A tyrosine sits on a strand of this bacterial thioesterase, where its ring offers a binder something to lean on and its backbone offers hydrogen bonds. Nearby lie a greasy stretch of helix and a patch edged with positive charge. An 82-residue minibinder was fitted to this surface and altered round by round. Every structure here, and every gain, loss or tie, was computed rather than measured.

The target: MSDAYKTYQGVIYPWHCDHMGHMNVMHYVGKFDEATWSLFSDMGLTGRRMRDEQKGMVAVEQNIQYKGELMAGDVVSVHSEIVKLTDKSATFRHEMRNVETGSIAAITTMTGLYFDRAARKAINLPDDIKAKLQDML

The starting binder: GLEEAVEEFIEEAEDADLDEMRDLREEFAESLSDEGYELIPLAEYSALDQAEADEEFQSSSEFYIINFFIDEDGRFYVIVPR

This is the structural model for those sequences.
């Protein structure tokens, strides 16, 4: 498996899991969000940069396909790609796998909007970031 | 259909400010209701899922998660059949 776009790796803990011992759907969403933040940080669109510029990236829509259970003690990885880009938004596909088995646990397609906190609306992605996202298509 | 309604929402959200987003959220919820769907908070959905969880991942399932980024806490919602 290529590591070119690995955006997350971690372990599933008991507090991620429900009473039947498998990870609750909320924590799939959370780990995909961590992957998205990691990808932005790698491009230079960091939390610090966005705070300093009074900007944010907001996940307005996410489609999640749950494919398999994850249990406490499982190690998971997320691999990511850009699938769509507009002036104001980027859409990512994230694939979560159980590291030991190689099986797909979940797939998501997420759309994030670049948001100006001072103007209180979506605005165009910064030119440097849009160029990097375009190169990843 | 549901996919078309979601795509239209995303397109409209690109041009909405926070005040317009409140109207858009209401319009989107009405559109979903007309199609037989509703929005529930992700935390509420997660609690229901735990209560019913025994068989939930034995078959593939697909869900939409929406965030309306208004003045509130930025809560996530799940689109579910009514």
């Amino acid at each position: 498996m290529s590591d070119a776009y690995k955006t997350y790796q971690g372990v599933i803990y008991p507090w991620h899991c429900d009473h039947m011992g498998h990870m609750n759907v909320m924590h799939y969403v959370g780990k995909f969000d961590e992957a998205t933040w990691s990808l932005f940080s790698d491009m230079g669109l960091t939390g610090r940069r966005m705070r300093d510029e009074q900007k944010g990236m907001v996940a307005v829509e996410q489609n999640i396909q749950y494919k398999g259970e994850l249990m406490a003690g499982d190690v998971v990885s997320v691999h990511s790609e850009i699938v769509k880009l507009t002036d104001k938004s980027a859409t990512f596909r994230h694939e979560m796998r159980n590291v030991e088995t190689g099986s797909i646990a979940a797939i998501t397609t997420m759309t994030g909007l670049y948001f100006d906190r001072a103007a209180r609306k979506a605005i165009n992605l910064p030119d440097d970031i849009k160029a990097k996202l375009q190169d990843m298509l | 259909g549901l996919e078309e309604a979601v795509e239209e929402f995303i397109e409209e959200a690109e041009d909405a400010d926070l005040d317009e987003m409140r109207d858009l959220r209401e319009e989107f919820a009405e559109s979903l209701s007309d199609e037989g769907y509703e929005l529930i908070p992700l935390a509420e959905y997660s609690a229901l899922d735990q209560a019913e969880a025994d068989e939930e991942f034995q078959s593939s399932s697909e869900f939409y998660i929406i965030n309306f980024f208004i003045d509130e806490d930025g809560r996530f919602y799940v689109i579910v059949p009514r």

That tyrosine is the target's Y66. At the start, binder residues 61 to 67 ran alongside target residues 60 to 66, paired backbone to backbone. The binder's first helix reached the target's E61, K88 and L113, while its third and fourth helices lay near the target's V25. Each round applied swaps to the best binder so far, the parent sequence.

## Round 1: three charged or greasy positions

Binding after I10->H, E62->A and D71->G was predicted to be weaker. The variant had no reliable placement on the target, so only the old contacts offer clues. I10 had rested against the target's E61, E62 had hydrogen-bonded to its N63, and D71 had formed a salt bridge with its R120. Alanine and glycine cannot supply those polar links, which may have mattered.

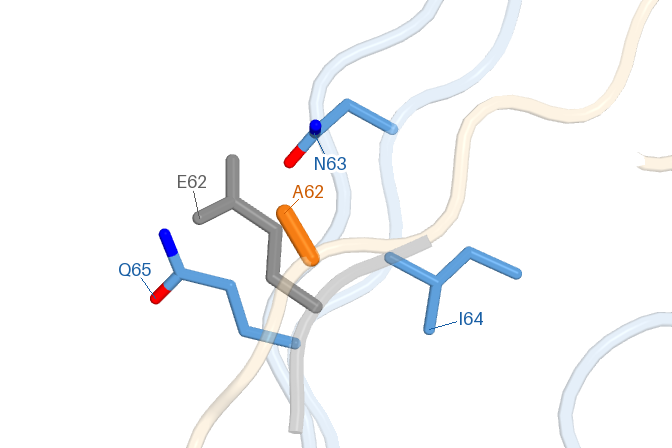
E62->A beside the target's N63, I64 and Q65, with the old side chain gray, the new one orange and target residues blue. Throughout, dashed lines are the polar contacts of just the one model drawn; some don't hold up in repeat predictions, and the text doesn't count them.

## Round 2: the strand and its approach

D49->N, S59->L, I66->T and N67->L were predicted to reduce affinity, and again no dependable pose emerged. Positions 49 and 59 had contributed little contact, but I66 had leaned on the target's E61 and N67 had paired with its V60 backbone. Leucine keeps the same backbone groups, so any harm at 67 was probably indirect.

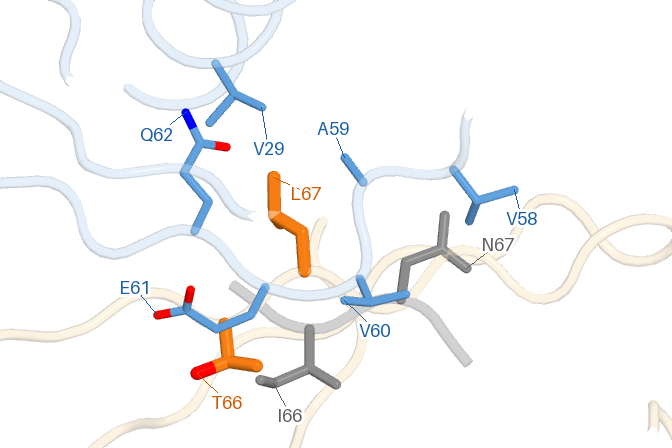
N67->L and I66->T, laid onto the earlier pose, near the target's V29 and V58 to Q62.

## Round 3: tryptophan, glycine and methionine

With A16->W, F63->G and N67->M in place, predicted binding fell, and the complex could not be modelled with confidence. A16 had only grazed the target, whereas F63 had paired with the target's I64 and touched its Y66. Glycine removes the ring and tends to loosen a strand, making it a suspect, though N67 had also changed.

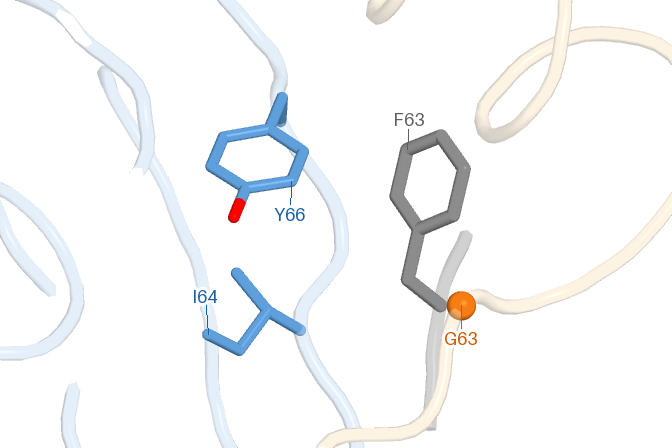
F63->G beside the target's I64 and Y66.

## Round 4: four hydrophobic positions

The computed verdict on I10->V, L18->Y, F63->L and F69->Y was an improvement, and this became the parent sequence. V10 still met the target's E61, and L63 kept its hold on the target's I64 and Y66, so smaller greasy side chains apparently sufficed. Y18 stayed on the target's R120 but left F115, while Y69 retained the target's V58 and L113, losing V60 and F115. The binder's N67 gained contact with V58. These shifts do not readily explain the gain.

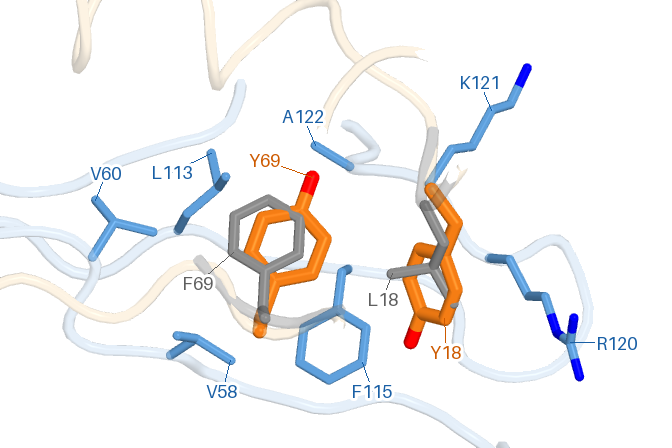
F69->Y and L18->Y among the target's V58, V60, L113, F115 and R120.

## Round 5: serine and arginine

Modelled binding after E14->S, Y18->R, A43->E and I66->L was much weaker. E14 had hydrogen-bonded to the target's T86, S89 and K88 backbone and rested on L113, but the short serine hardly reached this patch. R18 also put a positive charge beside the target's positive R120. Both are plausible costs. L66 kept the old contact, and position 43 had scarcely been involved.

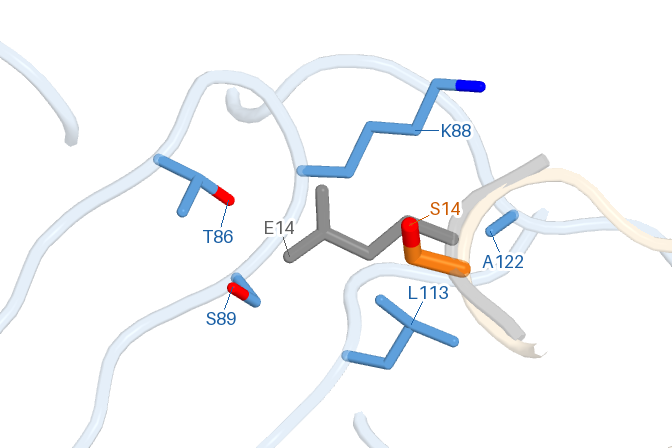
E14->S near the target's T86, K88, S89 and L113.

## Round 6: the third and fourth helices

L42->Y, S46->K and A53->Q were predicted to leave affinity about the same, so the parent sequence stayed. K46 remained against the target's M26 but lost serine's hydrogen bonds to N24. Y42 only brushed the target's V29, and Q53 gave up alanine's contact with the target's D18. Several other contacts faded too, with surprisingly little effect.

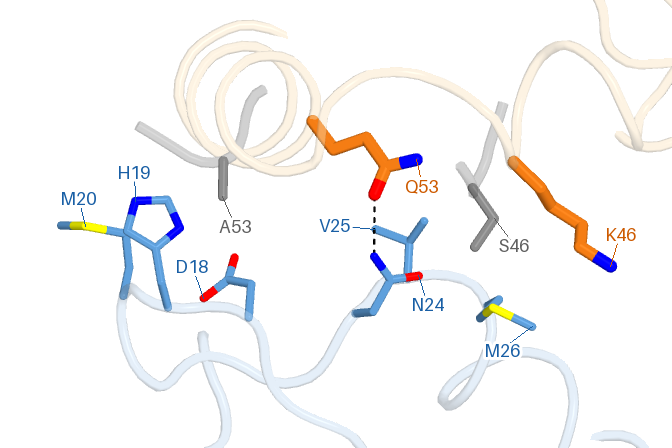
S46->K and A53->Q near the target's D18, N24, V25 and M26.

## Round 7: a proline in a helix

With A16->Q, Y45->K, A53->P and D54->I, computed binding dropped. K45 found a salt bridge with the target's D33, and I54 moved onto its V25 and Y66. However, the old contacts with the target's D18, H19 and M20 from positions 53 and 54 vanished, as did those of the binder's S46. Proline lacks the backbone hydrogen a helix needs and may have disturbed this region.

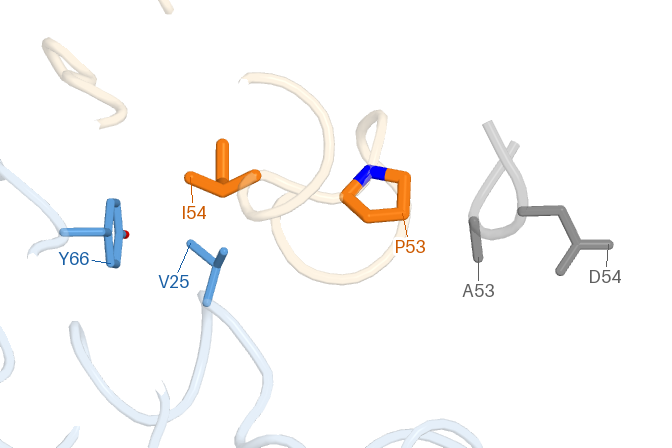
D54->I and A53->P by the target's V25 and Y66, with the old binder laid onto the new pose.

## Round 8: position 14 and the strand

E14->D, L63->F, Y64->V and N67->D amounted to a large predicted setback, with no trustworthy pose. Aspartate keeps glutamate's charge but is a carbon shorter, perhaps too short for the target's T86 and S89. Y64 had lain against the target's N63, and N67 against its V58. Phenylalanine at 63 had been accommodated in the starting binder, so it seems a less likely cause.

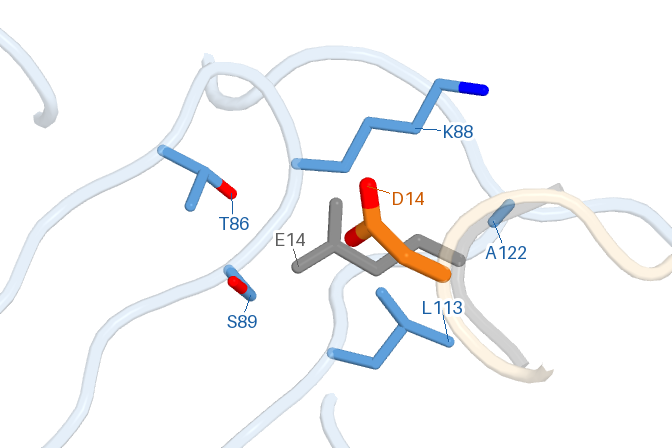
E14->D near the target's T86, K88, S89 and L113.

## Round 9: moving an acid

Predicted binding after Y18->D and D54->A was essentially unchanged, and neither swap was kept. The binder's new D18 formed a salt bridge with the target's R120, while A54 lost the contacts with the target's H19 and M20. A gain and a loss may have cancelled, or both may have been minor.

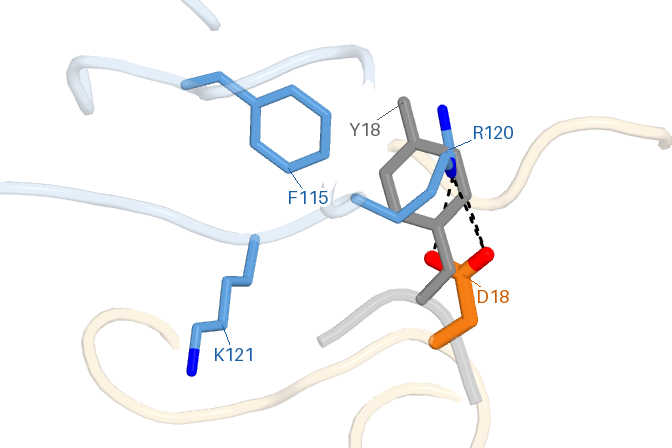
Y18->D beside the target's F115, R120 and K121.

## Round 10: the interface margins

A16->L, Y45->Q and E56->D were expected to lower affinity. Y45 had covered the target's V25, and none of the new side chains made a lasting contact. The binder's S46 also lost its hydrogen bonds to the target's N24. Exposing the valine may have contributed, and new polar links from the binder's Y64 and D71 evidently did not compensate.

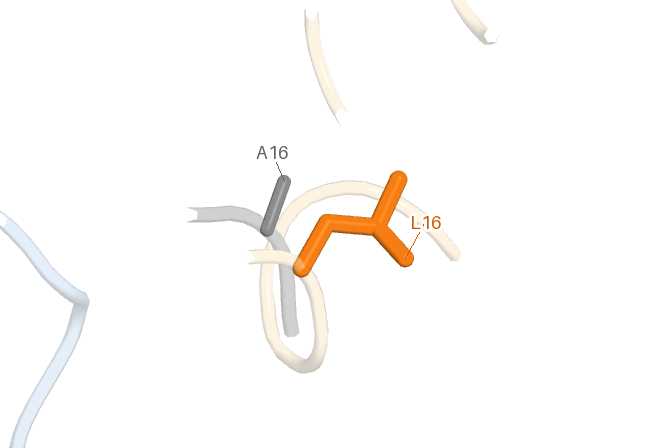
A16->L, with no target residue close enough to be drawn.

## Round 11: an amide for an acid

With F9->Y, E14->Q and F76->M in place, modelled binding stayed level, and the parent sequence was retained. Q14 lost the bond to the target's S89 but kept the contacts with T86, K88 and L113. Glutamine matches glutamate's length without its charge, suggesting that reach and hydrogen bonding matter more here. Positions 9 and 76 remained peripheral.

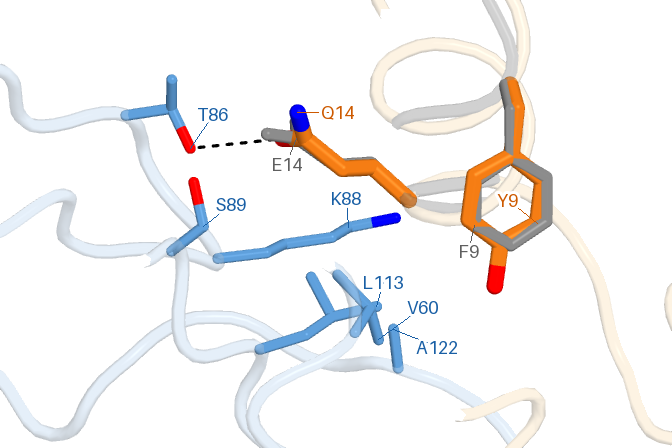
E14->Q and F9->Y near the target's V60, T86, K88, S89 and L113.

## Round 12: reversing a charge

The prediction for E14->R and D17->E was a setback. R14 still hydrogen-bonded to the target's S89 but lost T86, K88 and L113, and its positive charge came close to the target's K84. Those changes probably outweighed E17's new contact with the target's K121.

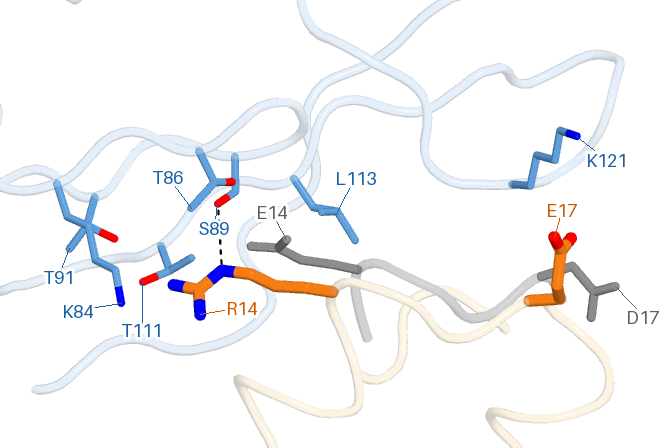
E14->R and D17->E near the target's K84, T86, S89, L113 and K121.

## Round 13: a ring at 14

Binding after E14->F and A16->Q was computed to be far weaker. F14 lay against the target's S89 and L113 and kept the backbone bond to K88, but its ring could not hydrogen-bond to T86 or S89. Q16, like alanine, hardly met the target, so the lost polar bonds are the likelier explanation.

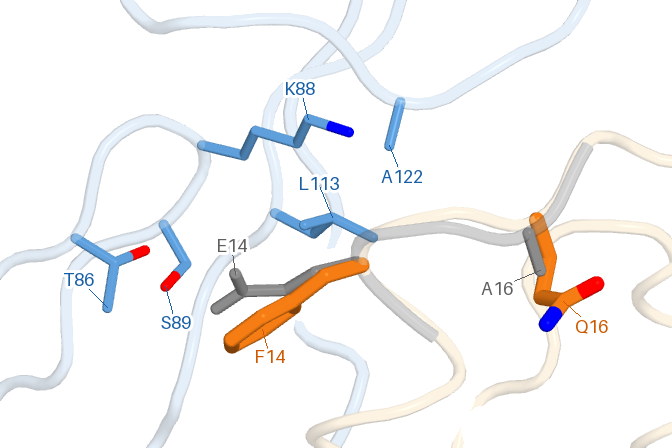
E14->F and A16->Q near the target's T86, K88, S89, L113 and A122.

## Round 14: three loop positions

G1->S, S61->G and F76->D were predicted to enhance affinity and were carried forward. G61 preserved the backbone bond to the target's Y66, while S1 and D76 made no regular contact. Elsewhere, the binder's L42 gained the target's M26 and D54 gained its N24, but Y45 left the target's V25, and E14 and Y18 lost their bonds to its S89 and R120. Glycine might ease the turn into the strand, but the contacts give no clear reason.

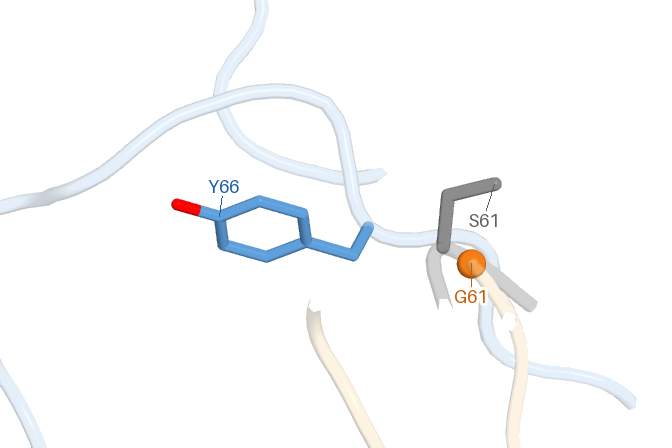
S61->G beside the target's Y66.

## Round 15: tyrosine and lysine

With L42->Y and S46->K, predicted binding rose, giving a new parent sequence. Y42 touched the target's M26 more lightly than leucine had, while K46 stayed against it, as lysine's long carbon chain allows. The binder's Y45 regained the target's V25, and L63 settled on its I64, so the benefit may have been indirect. This pair had been neutral in round 6, with A53->Q and a different parent sequence.

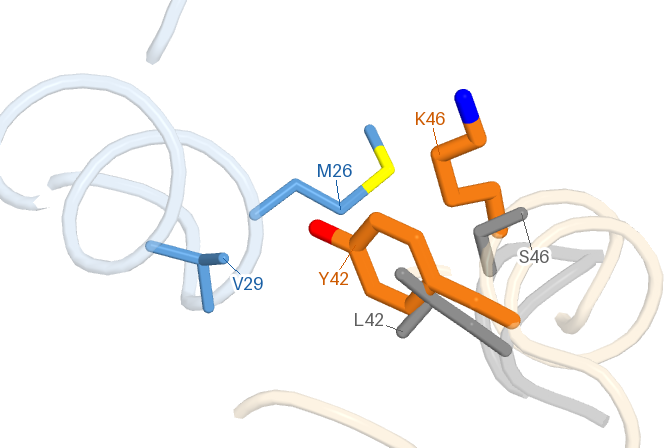
L42->Y and S46->K beside the target's M26 and V29.

## Round 16: three outlying positions

E12->L, A53->Q and I70->D came out as a computed setback. None of the new residues held a contact, yet the binder's D54 lost the target's N24 and V25, and F57 lost its Y28. The larger glutamine may have nudged the fourth helix. That would also fit round 6, although this swap was never tested alone.

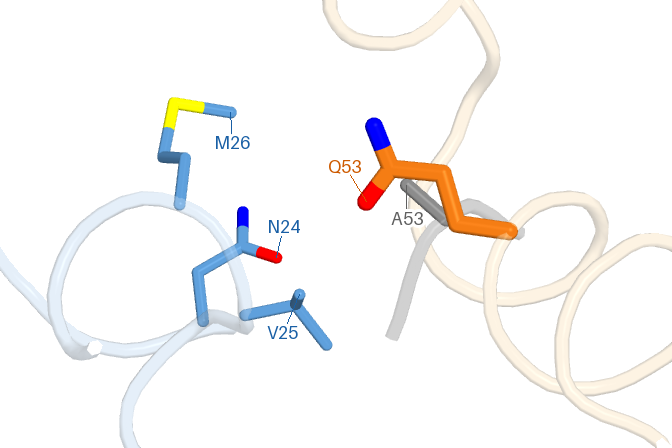
A53->Q near the target's N24, V25 and M26.

## Round 17: shorter side chains

Expected binding after E14->V, Q58->N, L63->V and I65->V was weaker. In this parent sequence E14 had hydrogen-bonded to the target's S89 and touched L113, and valine did neither. N58 fell short of the target's Y66, V65 lost its V29, and V63 shifted from its I64 to Y66. The backbone pairing survived, but the binder's D15 lost its salt bridge to the target's K88. Shorter side chains seemingly left a looser fit.

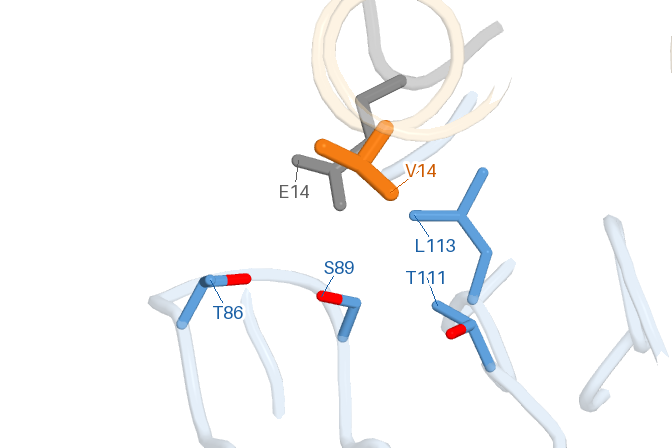
E14->V near the target's T86, S89, T111 and L113.

## What the target favors

The best design came from round 15 and combined the swaps of rounds 4, 14 and 15. It was predicted to bind far better than the start, with a confidently modelled interface.

The final binder: SLEEAVEEFVEEAEDADYDEMRDLREEFAESLSDEGYELIPYAEYKALDQAEADEEFQSSGELYIINFYIDEDGRDYVIVPR

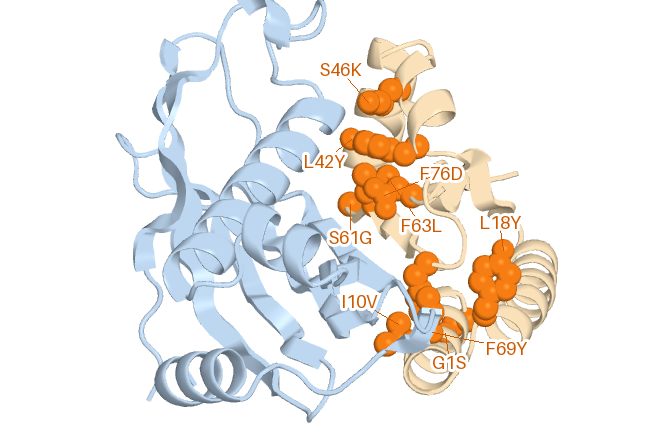
The final complex, with the target pale blue, the binder pale orange and side chains that differ from the start as orange spheres.

The predictions favor a paired strand, with binder positions 61, 63, 65 and 67 bonded to the backbone of the target's Y66, I64, Q62 and V60. Hydrophobic side chains surround it: leucine at 63, isoleucine at 65 against the target's V29, and rings at 45 and 57 over its V25. Another ring at 69 covers the target's V58, V60, L113 and F115.

At binder position 14, the models favor a long hydrogen-bonding side chain, glutamate or glutamine, next to an acid at 15 for the target's K88. Tyrosine or aspartate at 18 suited the target's R120, and lysine at 46 fitted against its M26.

The predictions argue against short, greasy or positive residues at 14, arginine at 18, glycine at 63, and glutamine or proline at 53. They also favor keeping N67, since every variant that replaced it lacked a reliable pose. Because swaps always came in groups, each of these preferences remains an inference.